Editing a minibinder against a glyoxalase-family protein

The target is a glyoxalase/bleomycin resistance protein/dioxygenase from the Terrabacteria group: MSHPVVHWEITGKNGAQLQEFYAQLFDWQINADNPYQYGRVDTRSDQGINGGIATANEPTNRVTIYVQVADLQATLDKAESLGGKTLMPPMEIPGAVTMALFSDPDGNVTGLIKG

The starting binder is an 88-residue miniprotein: GEEEIIREFFKEIKDDVNLRALVELFEVIKNYKEMTEEELVNRLVEIMKKNIGDENSDFAKKIVRSFAKKLYEVDDDDDEEEEEEEEE

Structure prediction before any mutation:
């Protein structure tokens, strides 16, 4: 049973600047033509995964991965047994996604998406 | 009902807002009955500002106000519908 990374996000204080940086560096196709200026990234490859680049006013710049799993609570329980901490229990956001968040033993935040 | 209004709000924004923001928004929205319409709007606008910058805050305010108005209007209509449900 595999657990692929299905999404990633890069956020910082100036999302537009980050979008420009990565588009110029990697020739990623980034579409921010939406009211929220969220940059949807297409790496234009059958290899790898697509993600997002946007503004977020967090204390630190972040890169977050989202892993697809079948059972969110079972994964969180296992993460805790391995030294992680649940940050957000499984949550069904109606119309959008069912997801959870945890931190690893070194404090990196990782997302889970029910798939 | 309010469940459909909440679902449509998130369906509309899910691909255009970062996933952590979706979580913050829903944590507030699921408790909407414990606050006034104005309190909900203020909390949601604050979250949206964190994720789209100040230059787009007027648009975010419009979306959030429209959503909140619909949400609290359905709550009122549900009370009125209870009065009318079997009179016809």
């Amino acid at each position: 049973m595999s657990h692929p990374v299905v999404h990633w996000e890069i956020t910082g204080k100036n999302g537009a600047q980050l979008q420009e940086f990565y588009a110029q560096l990697f020739d990623w196709q980034i579409n921010a033509d939406n009211p929220y200026q969220y940059g949807r990234v297409d790496t234009r490859s059958d290899q790898g995964i697509n993600g997002g680049i946007a503004t977020a006013n967090e204390p630190t710049n972040r890169v977050t991965i989202y892993v697809q799993v079948a059972d969110l609570q079972a994964t969180l329980d296992k993460a805790e047994s391995l030294g992680g901490k649940t940050l957000m229990p499984p949550m069904e956001i109606p119309g959008a996604v069912t997801m959870a968040l945890f931190s690893d033993p070194d404090g990196n935040v990782t997302g889970l998406i029910k798939g | 009902g309010e469940e459909e209004i909440i679902r449509e709000f998130f369906k509309e924004i899910k691909d255009d807002v970062n996933l952590r923001a979706l979580v913050e928004l829903f944590e507030v929205i699921k408790n909407y009955k414990e606050m006034t319409e104005e309190e909900l709007v203020n909390r949601l606008v604050e979250i949206m500002k964190k994720n789209i910058g100040d230059e787009n805050s007027d648009f975010a305010k419009k979306i959030v106000r429209s959503f909140a108005k619909k949400l609290y209007e359905v709550d009122d209509d549900d009370d009125e519908e209870e009065e009318e449900e079997e009179e016809e």

The site spans target strands bearing His7, Glu9, Tyr66, Met88 and Met99, with loops around Tyr36, Asn57 and Pro94. All structures and outcomes here are computed, with no affinity measurements behind them. Each round edits the working design, the best binder so far.

Round 1. Binder Lys11, in helix 1, rests against target Gly95. What does K11R do?

Prediction: The ranking hardly moves, and the edit is dropped. Arginine keeps the positive charge but only grazes Gly95, apparently finding no partner for its larger tip.

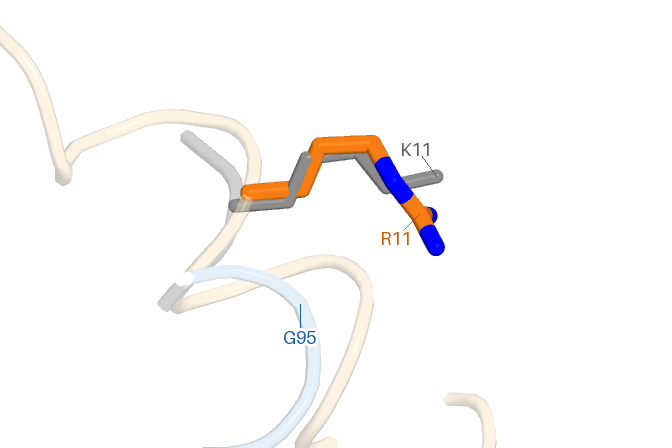
K11R beside Gly95, with the old side chain gray, the new one orange and target residues blue. Dashes in these pictures mark polar contacts in a single prediction; the discussion ignores those that don't recur across predictions.

Round 2. Binder Glu55, in helix 4, brushes target Gln37. How does E55R fare?

Prediction: It ranks about level and is not kept. Arginine hydrogen-bonds to Gln37, but binder Phe59 loses contact with target Tyr36, perhaps cancelling any gain.

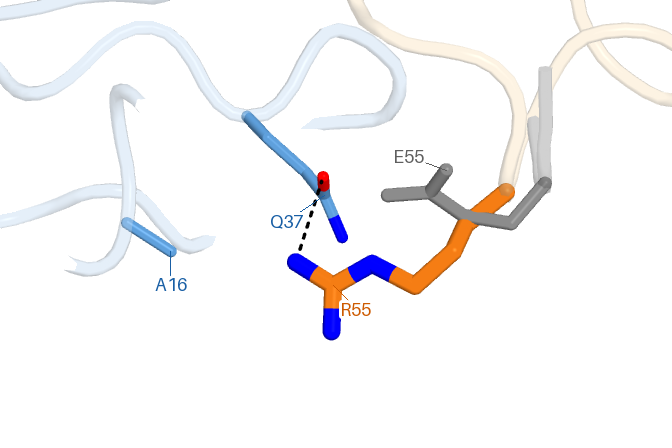
E55R with target Ala16 and Gln37.

Round 3. Binder Lys14, in helix 1, lies against target Ala96. What follows from K14M?

Prediction: The edit is expected to reduce affinity, so lysine stays. Methionine still meets Ala96, leaving the contacts no guide to the loss. The missing positive charge may matter.

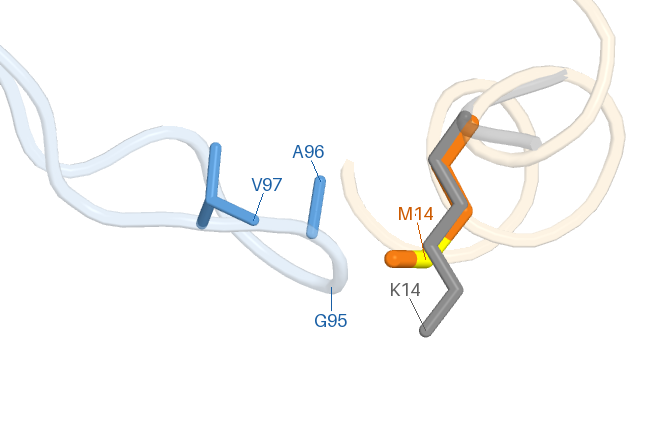
K14M with target Gly95, Ala96 and Val97.

Round 4. In helix 2, binder Leu19 contacts target His7, Tyr66 and Met99, while its backbone hydrogen-bonds to Glu9. What about L19A?

Prediction: Expected affinity is much the same, and leucine stays. Alanine loses His7 but retains the other contacts and the backbone bond, suggesting that leucine's full bulk is unnecessary.

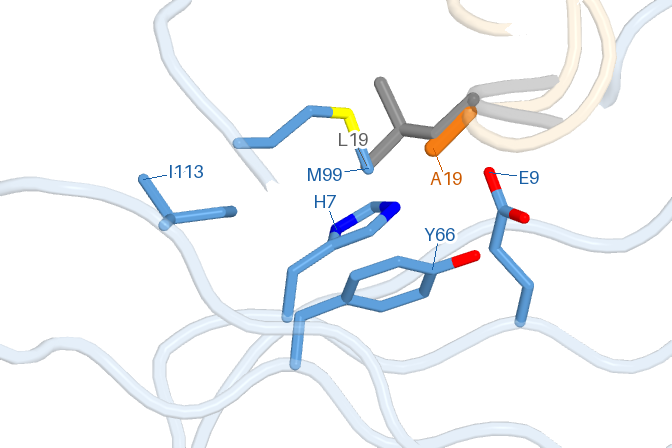
L19A with target His7, Glu9, Tyr66, Met99 and Ile113.

Round 5. Binder Ile13, in helix 1, leans on target Tyr36. What happens with I13K?

Prediction: The variant ranks far worse and is discarded. It cannot be placed reliably on the target, so its contacts are unknown. A charge may disrupt nonpolar packing at Tyr36 or within the binder itself.

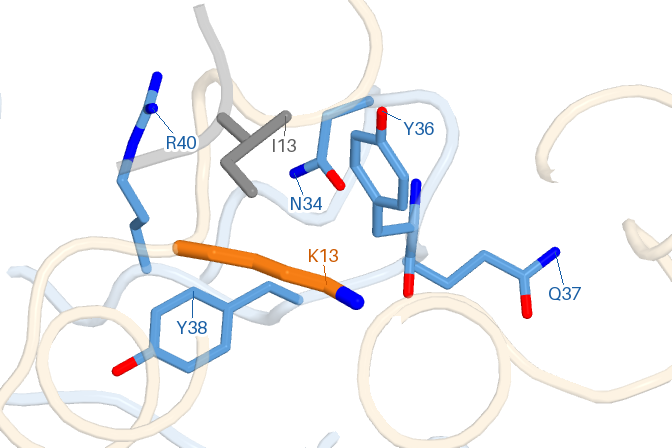
I13K laid onto the earlier design's pose, with target Asn34, Tyr36, Gln37, Tyr38 and Arg40.

Round 6. Binder Arg20, in helix 2, forms a salt bridge with target Glu58, hydrogen-bonds to Thr64 and touches Val109 and the like-charged Arg62. How does R20L compare?

Prediction: The two rank alike, and arginine remains. Leucine sits against target Arg62 and Leu101. Nonpolar contact and relief of charge repulsion may offset the lost polar bonds.

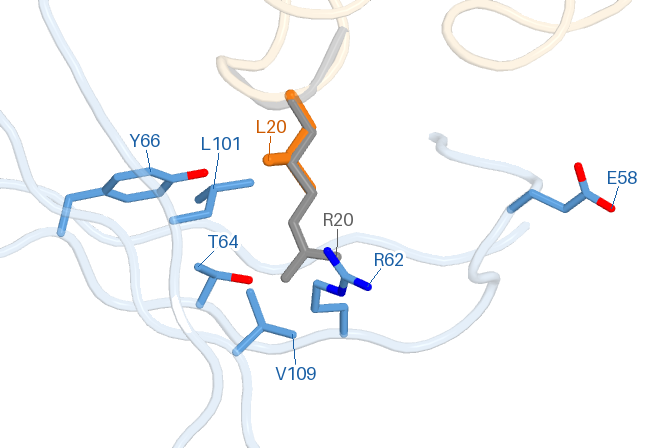
R20L with target Glu58, Arg62, Thr64, Tyr66, Leu101 and Val109.

Round 7. Binder Asn56, in helix 4, hydrogen-bonds to target Gln37. What is the effect of N56H?

Prediction: Little changes in the ranking, so the edit is set aside. Histidine rests on Gln37 without the bond, and binder Phe59 slips off target Tyr36. Neither lost contact seems essential.

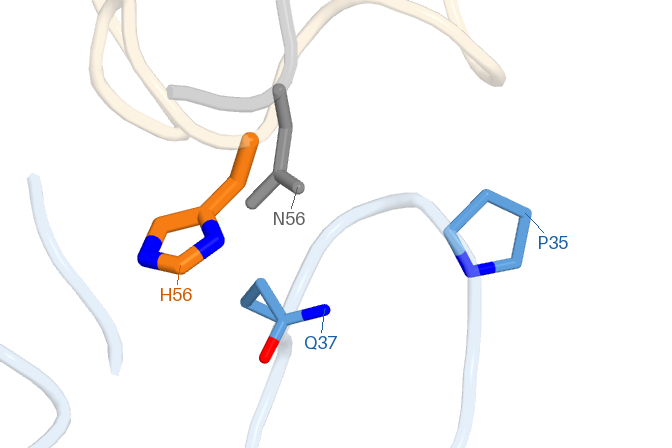
N56H with target Pro35 and Gln37.

Round 8. Binder Lys14 still lies against target Ala96. What does K14Q bring?

Prediction: It ranks worse and is dropped. Glutamine keeps Ala96 and hydrogen-bonds to the backbone of target Gly95, while binder Asn56 loses its bond to target Gln37. Both neutral replacements rank below lysine, hinting that its charge is useful, although no salt bridge to the target appears.

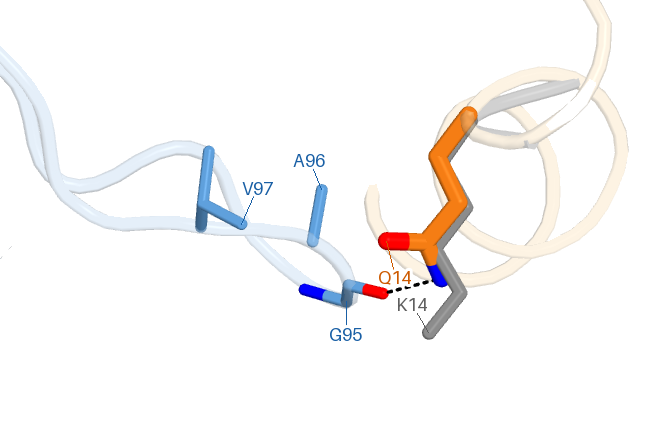
K14Q with target Gly95, Ala96 and Val97.

Round 9. Binder Phe10, in helix 1, presses on target Ile93. How does F10Y do?

Prediction: This edit is expected to reduce affinity, and phenylalanine stays. Tyrosine reaches Ala96 as well as Ile93, but the binder's contacts from Lys11 to Gly95, Glu27 to Met88 and Asn56 to Gln37 disappear. The added hydroxyl may fit poorly in this nonpolar patch.

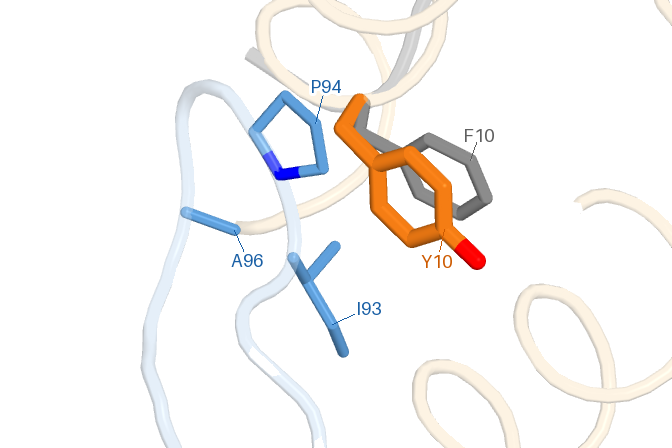
F10Y with target Ile93, Pro94 and Ala96.

Round 10. Binder Val23, in helix 2, sits against target Met88 and Met99. What comes of V23A?

Prediction: It is expected to enhance affinity and joins the working design. Alanine touches both methionines, and binder Lys50 gains a backbone hydrogen bond to target Glu58. That bond also appears with L19A, to no benefit, so likelier reasons are that alanine fits more easily here and favors a helix more than valine does.

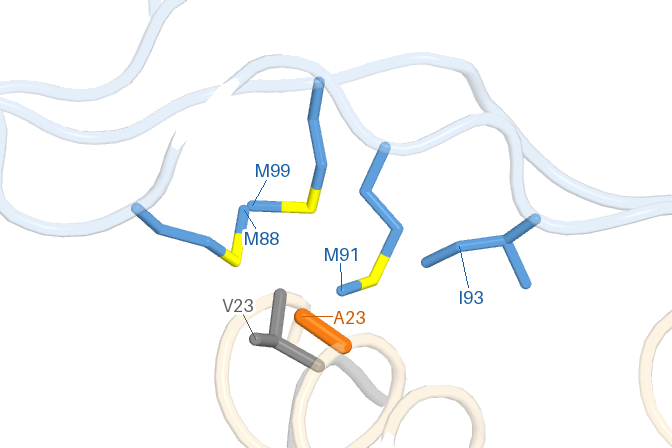
V23A with target Met88, Met91, Ile93 and Met99.

Round 11. Binder Glu55 skims target Gln37 in the new working design. What does E55D do?

Prediction: The ranking holds steady, and glutamate stays. The shorter aspartate has no lasting target contact, and binder Lys50 lets go of target Glu58. With arginine also tolerated, position 55 seems peripheral.

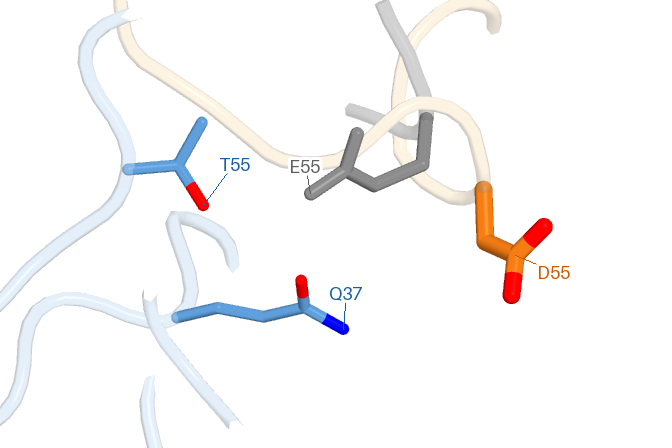
E55D with target Gln37 and Thr55.

Round 12. Binder Asn51, in helix 3, lightly touches target Thr55, Ala56 and Glu58. How does N51Y fare?

Prediction: No clear affinity change is expected, and the edit is not kept. Tyrosine settles on Ala56. Binder Arg20 regains its salt bridge with target Glu58 as Lys50 loses its bond there, and binder Ile63 replaces Phe59 against target Tyr36. These trades may simply balance.

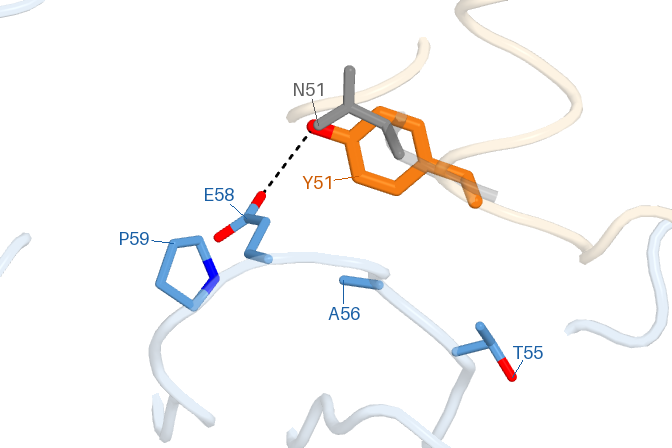
N51Y with target Thr55, Ala56, Glu58 and Pro59.

Round 13. Binder Leu22, in helix 2, just reaches target Ile93. What follows from L22F?

Prediction: Expected affinity falls sharply, so leucine remains. Phenylalanine lands on target Met88 and Met99, and the interface rearranges. Some contacts form, but binder Ile13 leaves Tyr36, Leu19 leaves His7 and Ala23 leaves Met99. The ring probably needs more room than the original pose allows.

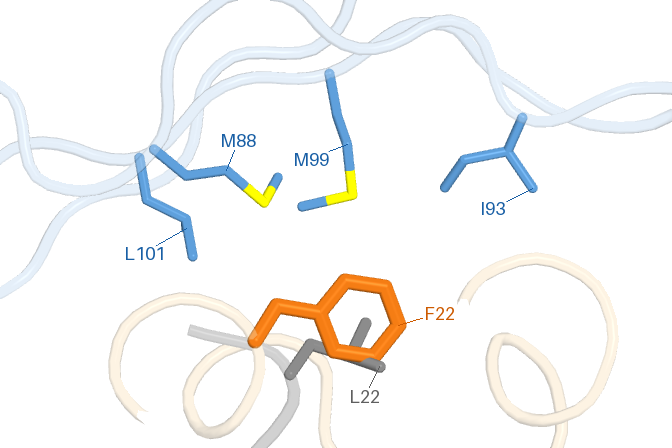
L22F with the old binder laid onto the new pose, showing target Met88, Ile93, Met99 and Leu101.

Round 14. Binder Leu19 lies on target His7, Tyr66 and Met99, its backbone bonded to Glu9. What happens with L19E?

Prediction: The variant ranks worse and is discarded. Glutamate keeps the backbone bond, Tyr66 and Met99, but loses His7 and puts a negative charge beside Glu9. Since alanine gives up His7 at no evident cost, charge repulsion is the likelier cause.

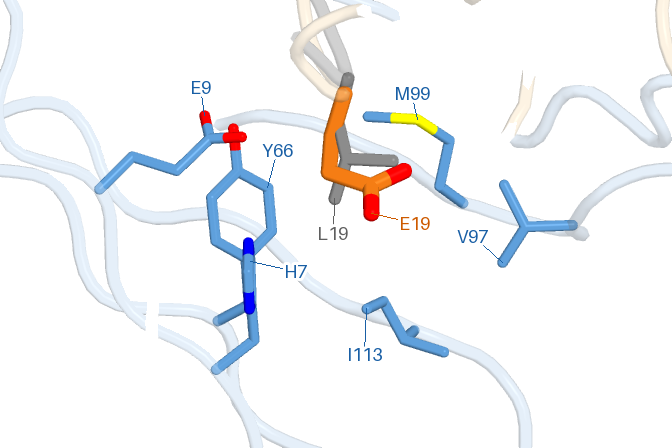
L19E with target His7, Glu9, Tyr66, Val97, Met99 and Ile113.

Round 15. Binder Asp16, in the loop between helices 1 and 2, contacts target Asn34 and Tyr36. How does D16Q compare?

Prediction: It ranks better and enters the working design. Glutamine keeps those partners and adds target Pro35. Nearby, binder Lys14 bonds to the Gly95 backbone, Leu19 packs against Glu9 and Leu22 against Ile93, while Val17 eases off Tyr36. The longer, neutral side chain may seat this whole stretch more snugly.

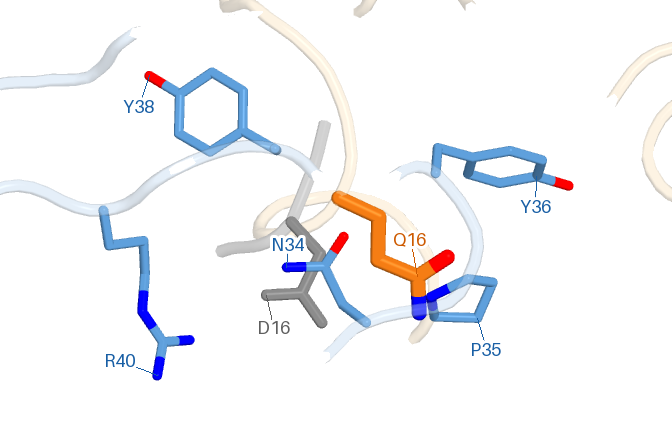
D16Q with target Asn34, Pro35, Tyr36, Tyr38 and Arg40.

Round 16. Binder Val17, in the same loop, grazes target Tyr36 and Tyr38. What about V17I?

Prediction: The ranking is essentially unchanged, and valine stays. Isoleucine only brushes Tyr38, so its extra carbon seems to find nothing to fill.

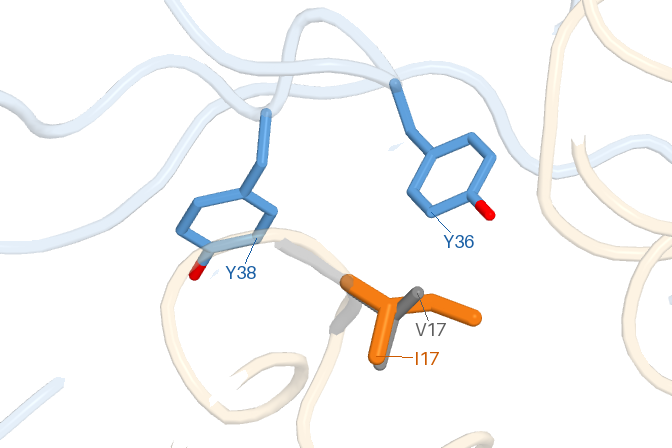
V17I with target Tyr36 and Tyr38.

The best design carries V23A+D16Q and ranks far better than the start, with a confidently predicted interface: GEEEIIREFFKEIKDQVNLRALAELFEVIKNYKEMTEEELVNRLVEIMKKNIGDENSDFAKKIVRSFAKKLYEVDDDDDEEEEEEEEE

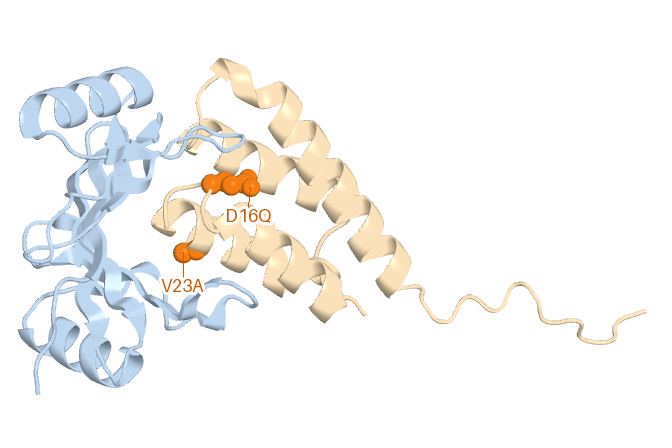
The final complex, with the target pale blue, the binder pale orange and the side chains that differ from the start as orange spheres.

What does this target want from a binder? The predictions favor closely fitted nonpolar side chains on its hydrophobic strands: binder Phe10, Leu22 and Phe26 against Ile93, and a small alanine at 23 against Met88 and Met99. At 19 they favor leucine or alanine, with the backbone bonded to target Glu9. Around target Tyr36 they favor glutamine at 16 and isoleucine over lysine at 13, with binder Met48, Ile52 and Phe59 supplying further, untested packing. Lysine is preferred at 14, while positions 11, 17, 20, 51, 55 and 56 tolerate the replacements tried.

The predictions argue most strongly against lysine at 13 and phenylalanine at 22, and also against a negative charge at 19, a ring hydroxyl at 10, and methionine or glutamine at 14.